Changes to a minibinder against a bacterial DUF6984 protein

The target was a bacterial DUF6984 domain-containing protein, possibly a single domain of it, with the sequence: MEFNKRPLTDDEANLLKILLANKKPQYAQLQTYFSDSVITLDDGGMGSFLFFNEKNEEDNLKIIPISEYQFNDKDDVPVLATLYSYSDGRLYELDIWKVDFSPLLTYPNKK

Its site spread over strands and loops, mixing hydrophobic and charged side chains. The starting design was a helical minibinder of 79 residues: MSLRELALEIIREAKRGVYDKRAFREYAKERRESLGAERLLEAVREALSILIPIAREYPEDEEIEEAIDILRRLASLLQ

This is the structural model for those sequences.
């Protein structure tokens, strides 16, 4: 069964750059890598996605939140973006939590 | 419901949220709607004041630490 993978959009790539530039101090030296292909999660339009991973092998690798970035959406609702990776630095998920679960209206423009 | 009763409810939901992130976020959305962000934030801070000393007594309990992290993220979103 083929996943519905797609490339990152420009807005998603910019948000990822923000997250990678602002990794938590304990992960500042973690070397990250990822596929340009992603799979949109069905989260009601908040915009979460998984990084596509061809390998199914997870040898004792934990999934860890390596970066967080908080911003307000255009409707003034707070949003928390969290970047998860495996412990070896391979990116796993970009999670977007908008506190009222409404669809994400705009992406942050900083950096 | 008193602040302490609400805080204990929040603790239970945060511990469940370690295993079911979506359920906790739906609970948080519901309480934000019913109580408002300011009252919910007050209750989350009370929940943290209860949990943090317990985490010090049980420093290897990953569930308690993860619940605290969940509540800190929620507190940040409520500010």
């Amino acid at each position: 069964m083929e996943f519905n993978k797609r490339p990152l959009t420009d807005d998603e790539a910019n948000l990822l750059k923000i997250l990678l530039a602002n990794k938590k101090p304990q992960y500042a030296q973690l070397q990250t890598y990822f596929s340009d292909s992603v799979i949109t999660l069905d989260d009601g339009g908040m915009g979460s996605f998984l990084f596509f991973n061809e390998k199914n092998e997870e040898d004792n690798l934990k999934i860890i939140p390596i970066s967080e970035y908080q911003f307000n959406d255009k409707d003034d609702v707070p949003v928390l973006a969290t970047l998860y990776s495996y412990s070896d630095g391979r990116l796993y998920e970009l999670d977007i939590w908008k506190v009222d679960f409404s669809p994400l209206l705009t992406y942050p423009n900083k950096k | 419901m008193s602040l302490r009763e609400l805080a204990l409810e929040i603790i239970r939901e945060a511990k469940r949220g370690v295993y079911d992130k979506r359920a906790f976020r739906e609970y948080a959305k519901e309480r934000r709607e019913s109580l408002g962000a300011e009252r919910l934030l007050e209750a989350v801070r009370e929940a943290l004041s209860i949990l943090i000393p317990i985490a010090r007594e049980y420093p290897e309990d990953e569930e308690i630490e993860e619940a605290i992290d969940i509540l800190r993220r929620l507190a940040s979103l409520l500010q």

Every structure and outcome here reflects a computed prediction of the interface, and none was measured in an experiment.

On binder helix 2, K21 and R25 formed salt bridges with target D95, and R25 also lay against target W97 and F101. Binder R22, E26 and K29 gathered around target F101, while R32 met target V99. On helix 4, L74 and L77 touched target W97, R73 paired with target E68, and S76 hydrogen-bonded to target Q70. Each candidate was made from the baseline, the best design so far, and compared with it.

The first candidate carried R25H, on helix 2. Of the two, the baseline and the variant, the better predicted binder was the baseline, by far. Histidine still touched target W97 but lost the salt bridge to D95 and the packing against F101, and binder R22 left F101 too. A short, mostly neutral ring probably could not replace arginine's reach and charge.

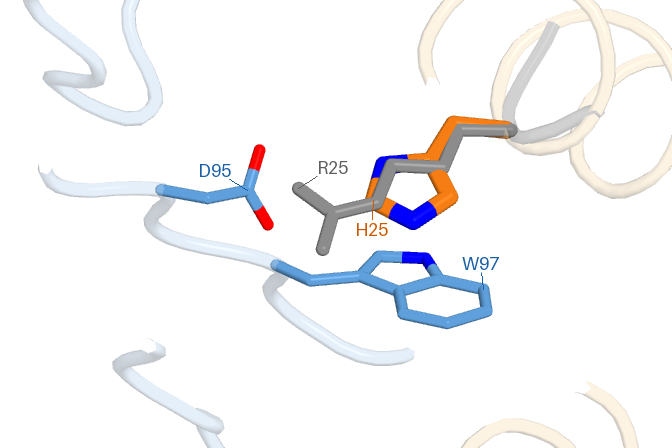
R25H near target D95 and W97, with the old binder laid onto the new pose, the old side chain gray, the new one orange and target residues blue. Only one of the repeated predictions is pictured each time, with dashes for its possible hydrogen bonds; only those that persist from model to model count as bonds in the text.

The R22Y change, on helix 2, seemed to help predicted binding. Arginine had rested against target F101, and tyrosine met both F101 and D43, plausibly because its ring offered those loop residues a broader surface. Elsewhere, binder F24 and R73 gained contact with target W97, and binder E62 formed a salt bridge with target K62, so some benefit may have been indirect. R22Y entered the baseline.

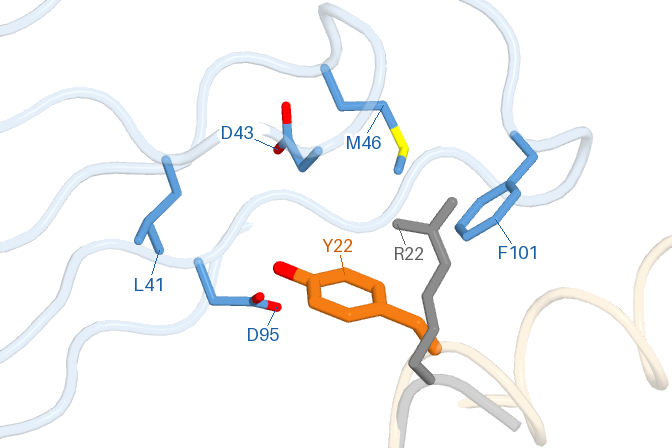
R22Y among target L41, D43, M46, D95 and F101.

With R25A+I70F, affinity was expected to fall steeply. Binder R25 had engaged target D95, W97 and F101, whereas I70, on helix 4, only grazed W97. The variant could not be placed reliably on the target. Removing the long cation was a likely cause, given R25H, but the bulkier phenylalanine may have contributed.

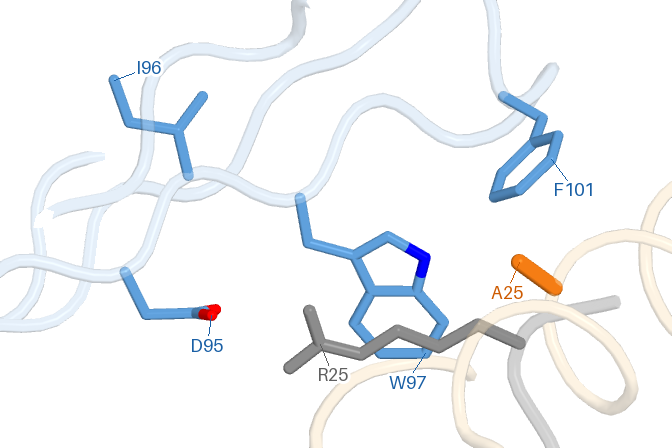
R25A beside target D95, I96, W97 and F101.

Between the baseline and the R25K+E62D candidate, the better predicted binder was the candidate. Lysine preserved the salt bridge to target D95 and the packing against W97 and F101, consistent with a need for a positive tip on a long hydrocarbon stem. On helix 4, aspartate paired with target K62 as glutamate had. The unchanged contacts did not explain the gain or show which change supplied it. Both were carried forward.

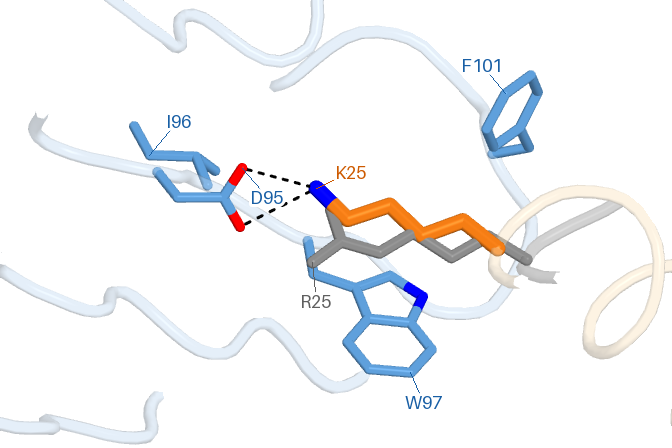
R25K beside target D95, I96, W97 and F101.

In the prediction, the L77M change on helix 4 seemed to hurt badly. Baseline leucine sat against target P78, V79, L80, W97 and V99. Methionine kept most of that patch but lost V99, and binder R73 came away from target W97. Hydrophobicity alone was apparently insufficient, and leucine's branched end may have fitted better than a flexible, unbranched chain.

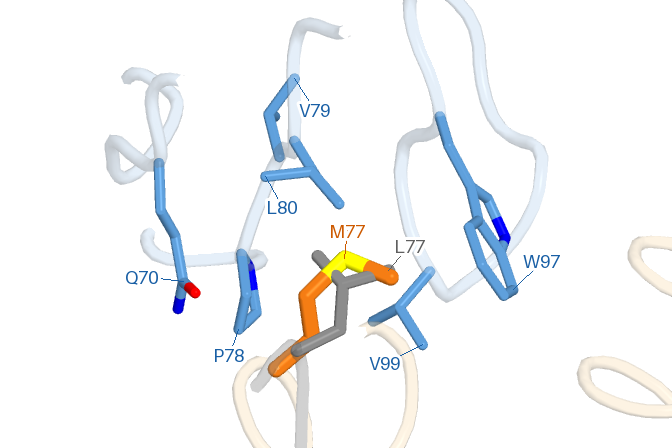
L77M with target Q70, P78, V79, L80, W97 and V99.

With L77P, computed affinity dropped sharply. Where leucine had covered the target's hydrophobic patch around L80 and W97, the proline variant had no dependable bound arrangement. Proline lacks a backbone amide hydrogen, so it may have distorted the end of helix 4 as well as removing leucine's packing.

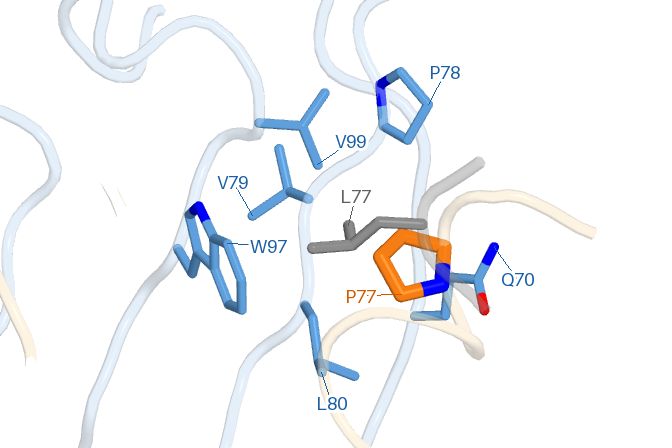
L77P with target Q70, P78, V79, L80, W97 and V99.

Of the baseline and the K29R variant, neither was predicted to be the clearly better binder. On helix 2, arginine lay along target D100 and F101 just as lysine had, suggesting that either long, positive side chain suited this loop. The baseline kept K29.

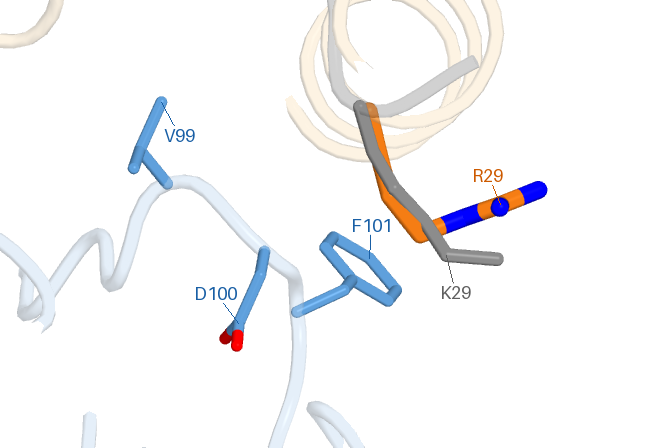
K29R next to target V99, D100 and F101.

The E26R+L77I changes appeared to do great harm to predicted binding. On helix 2, arginine only brushed target F101, against which glutamate had packed. Isoleucine retained target L80, W97 and V99 and added Q70, but lost P78 and V79, while binder R73 left W97. Branching nearer the backbone may have spoiled the fit, although neither change was isolated.

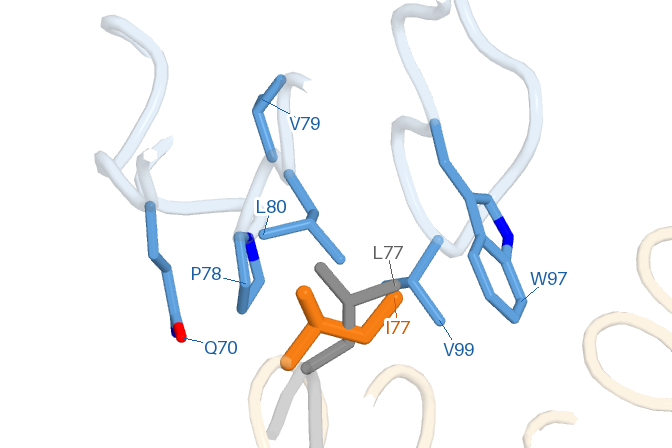
L77I with target Q70, P78, V79, L80, W97 and V99.

With L74W, on helix 4, affinity was expected to decrease greatly. Tryptophan touched target W97 as leucine had, but binder Y22 lost target F101 and binder R73 lost W97. The large ring found no new partner and probably disturbed the packing around it.

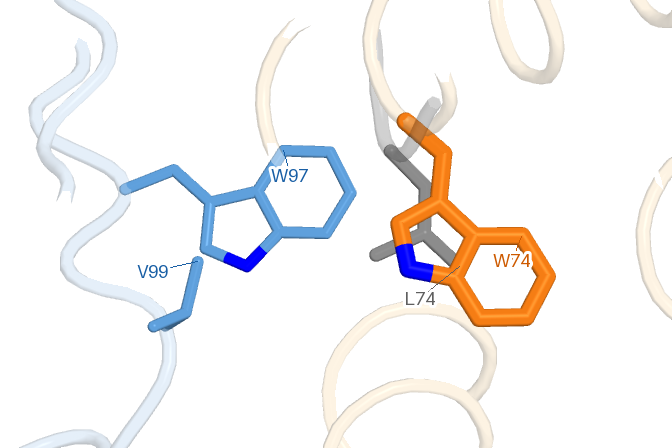
L74W near target W97 and V99.

Between the baseline and the K25L variant, the prediction strongly preferred the baseline. Lysine had joined a salt bridge at target D95 to packing against W97 and F101, and with leucine no convincing complex emerged. A shorter, purely hydrophobic side chain presumably offered the acidic D95 nothing.

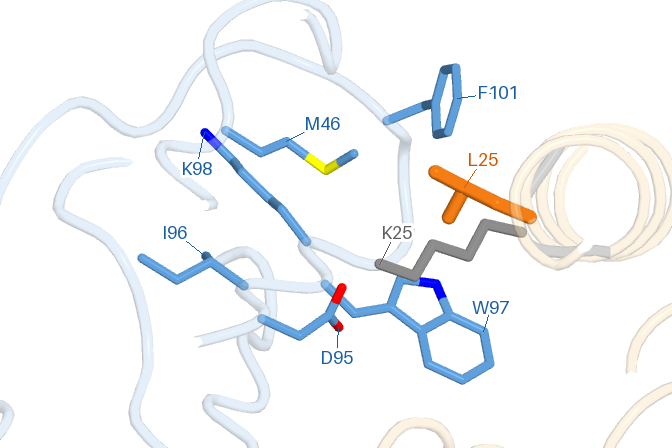
K25L, laid onto the earlier design's pose, near target residues including D95, W97 and F101.

The L77V change seemed to cost a great deal of predicted affinity. Valine held target L80 and V99 but no longer reached P78, V79 or W97, and neighbouring binder S76 lost a hydrogen bond to target Q70. Valine was probably too short to span the patch, and it is also less suited to a helix than leucine.

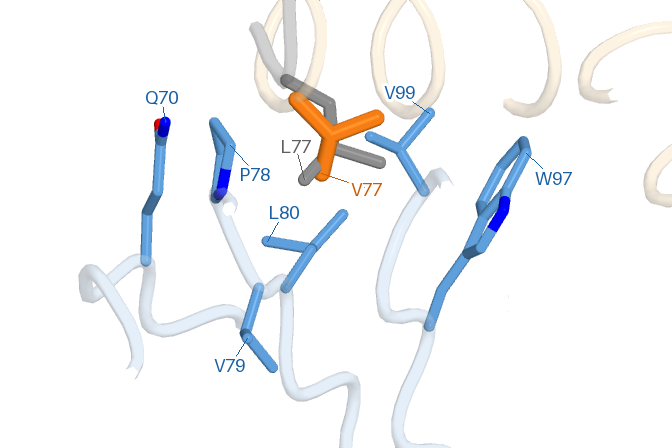
L77V with target Q70, P78, V79, L80, W97 and V99.

With R32P+L77S, modelled affinity fell a long way. Binder R32 had leaned on target V99 and L77 had filled the hydrophobic patch, but neither replacement kept a lasting contact. The binder shifted, its Y22 losing target D43 and F101 and its F24 losing W97. Proline in helix 2 and a small polar residue facing a nonpolar surface were both plausible causes.

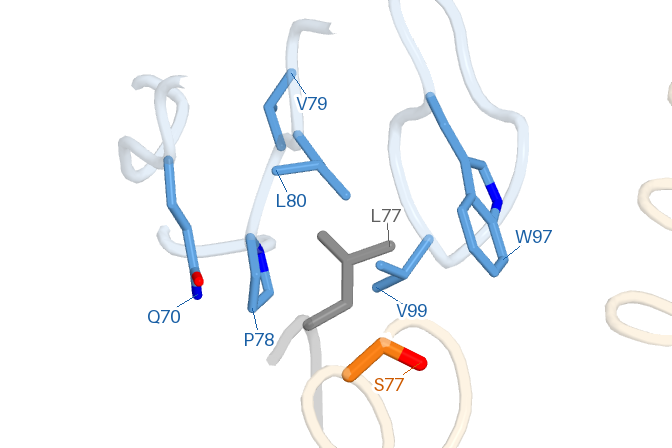
L77S with target Q70, P78, V79, L80, W97 and V99.

Of the baseline and the E66R+L77A candidate, the far better predicted binder was the baseline. Binder E66, on helix 4, had made no persistent target contact, whereas L77 had packed broadly. The candidate's position on the target was left uncertain. Trimming leucine to a methyl group fitted the earlier losses at this position, though the charge reversal could also have mattered.

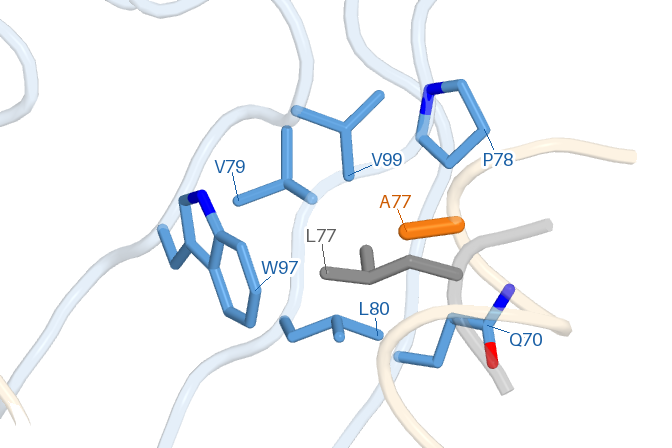
L77A with target Q70, P78, V79, L80, W97 and V99.

The K25V change seemed to damage predicted binding severely. Lysine's hold on target D95, W97 and F101 gave way to a complex that could not be modelled with confidence. Like histidine, alanine and leucine, valine lacked the combination of length and positive charge that this position appeared to need.

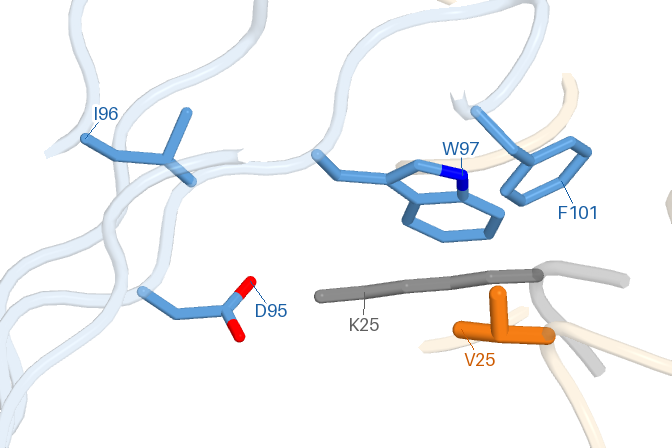
K25V beside target D95, I96, W97 and F101.

With K21R+D62E, affinity was expected to stay about level. On helix 2, arginine kept the baseline lysine's salt bridges to target E93 and D95 and added packing against Y84. Binder E62, however, scarcely reached target K62, with which aspartate had formed a salt bridge. A gain and a loss may have cancelled, or both may have mattered little. Neither change was kept.

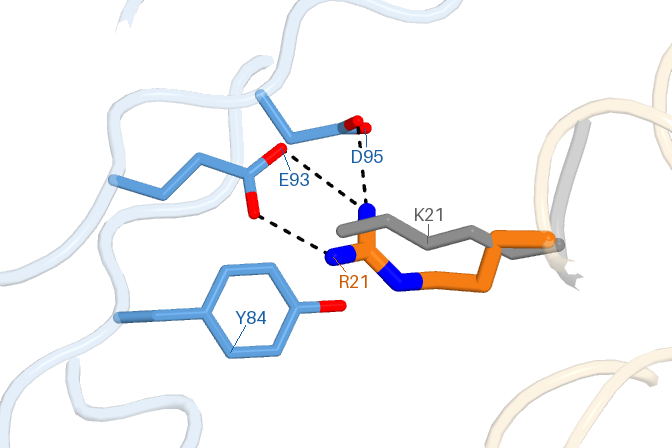
K21R near target Y84, E93 and D95.

Between the baseline and the R32L variant, the stronger computed binder was the baseline. Both side chains reached from helix 2 to target V99, so the contacts did not explain the decline. Arginine's charge may have suited a target loop that also held the acidic D100.

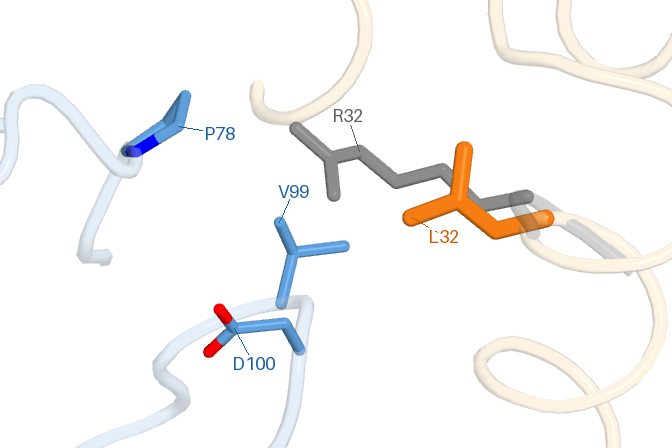
R32L near target P78, V99 and D100.

The E26K change, on helix 2, seemed to improve predicted binding. Lysine packed against target F101 as glutamate had, and no new salt bridge accounted for the gain. Replacing a negative charge with a positive one near an acidic loop may have helped. The earlier arginine here had accompanied L77I and hardly touched F101, so it was no clean test of charge. E26K joined the baseline.

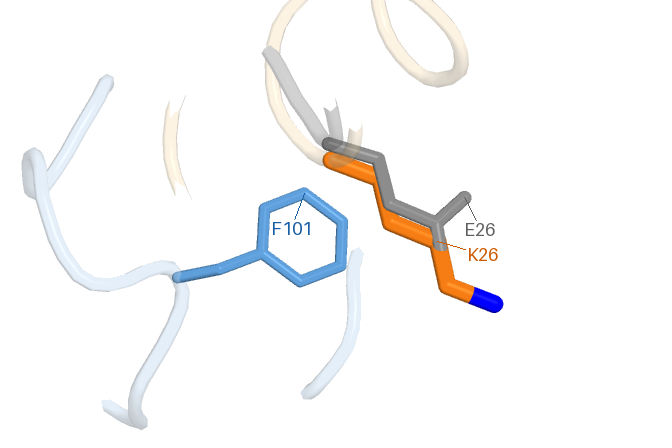
E26K next to target F101.

With L78Q, on helix 4, predicted affinity declined steeply. Leucine and glutamine both only skimmed target V99, although binder R73 lost its packing against target W97. The direct contacts explained little, and leucine may instead have steadied the end of the helix within the binder.

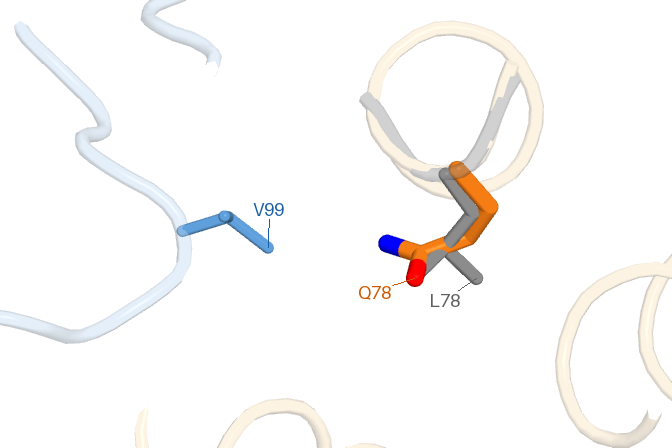
L78Q next to target V99.

Of the baseline and the F24R+K29A candidate, the baseline was predicted to bind much better. On helix 2, F24 had rested against target W97 and K29 against target D100 and F101, and the candidate had no trustworthy placement. Exchanging an aromatic ring for a charge could have upset hydrophobic packing, and alanine was probably too short for the loop, but their effects could not be separated.

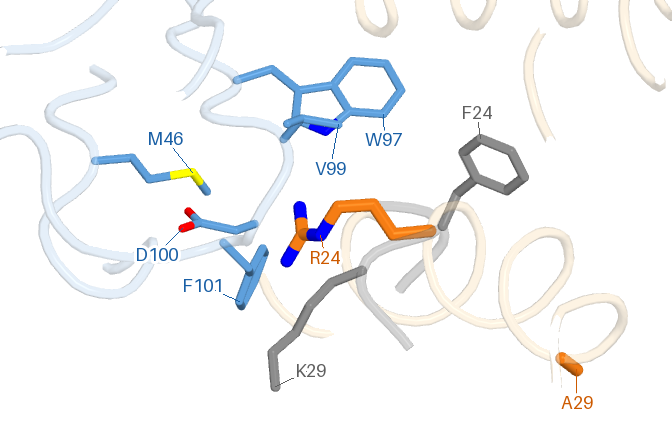
F24R+K29A, laid onto the earlier design's pose, with target M46, W97, V99, D100 and F101.

The best design overall carried R22Y+R25K+E26K+E62D. It had a confidently modelled interface and was predicted to bind far better than the start. Its sequence was: MSLRELALEIIREAKRGVYDKYAFKKYAKERRESLGAERLLEAVREALSILIPIAREYPEDDEIEEAIDILRRLASLLQ

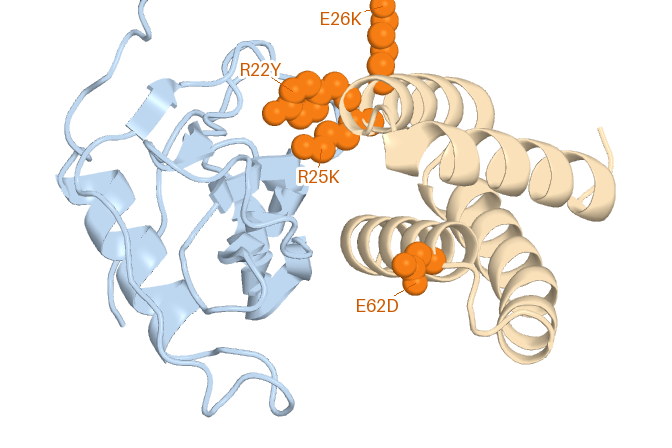
The whole final complex, with the target pale blue, the binder pale orange and side chains that differ from the start as orange spheres.

The predictions favored a binder that surrounded target W97 from helices 2 and 4 while pairing with the charges nearby. Binder position 25 called for a long, positive side chain that could reach target D95 while lying against W97 and F101. Lysine and arginine both did so. Binder position 77 favored leucine against target P78, V79, L80, W97 and V99, with even methionine and valine faring far worse. Binder F24, R73 and L74 completed the packing around W97.

Around that centre, the predictions favored binder Y22 against target D43 and binder K26 against target F101. Long, positive side chains also suited binder position 21 by target E93 and D95, position 29 by target D100 and F101, and position 32 by target V99. On helix 4, the best design paired D62 with target K62 and R73 with target E68, despite the like charge of nearby target K24, and hydrogen-bonded S76 to target Q70. Binder R73 and S76 were never varied.

The predictions argued against short or uncharged residues at binder position 25, reshaping L77, adding tryptophan's bulk at 74, and placing leucine at 32 or glutamine at 78. Both candidates that put proline in an interface helix also fared poorly, although each removed L77 as well.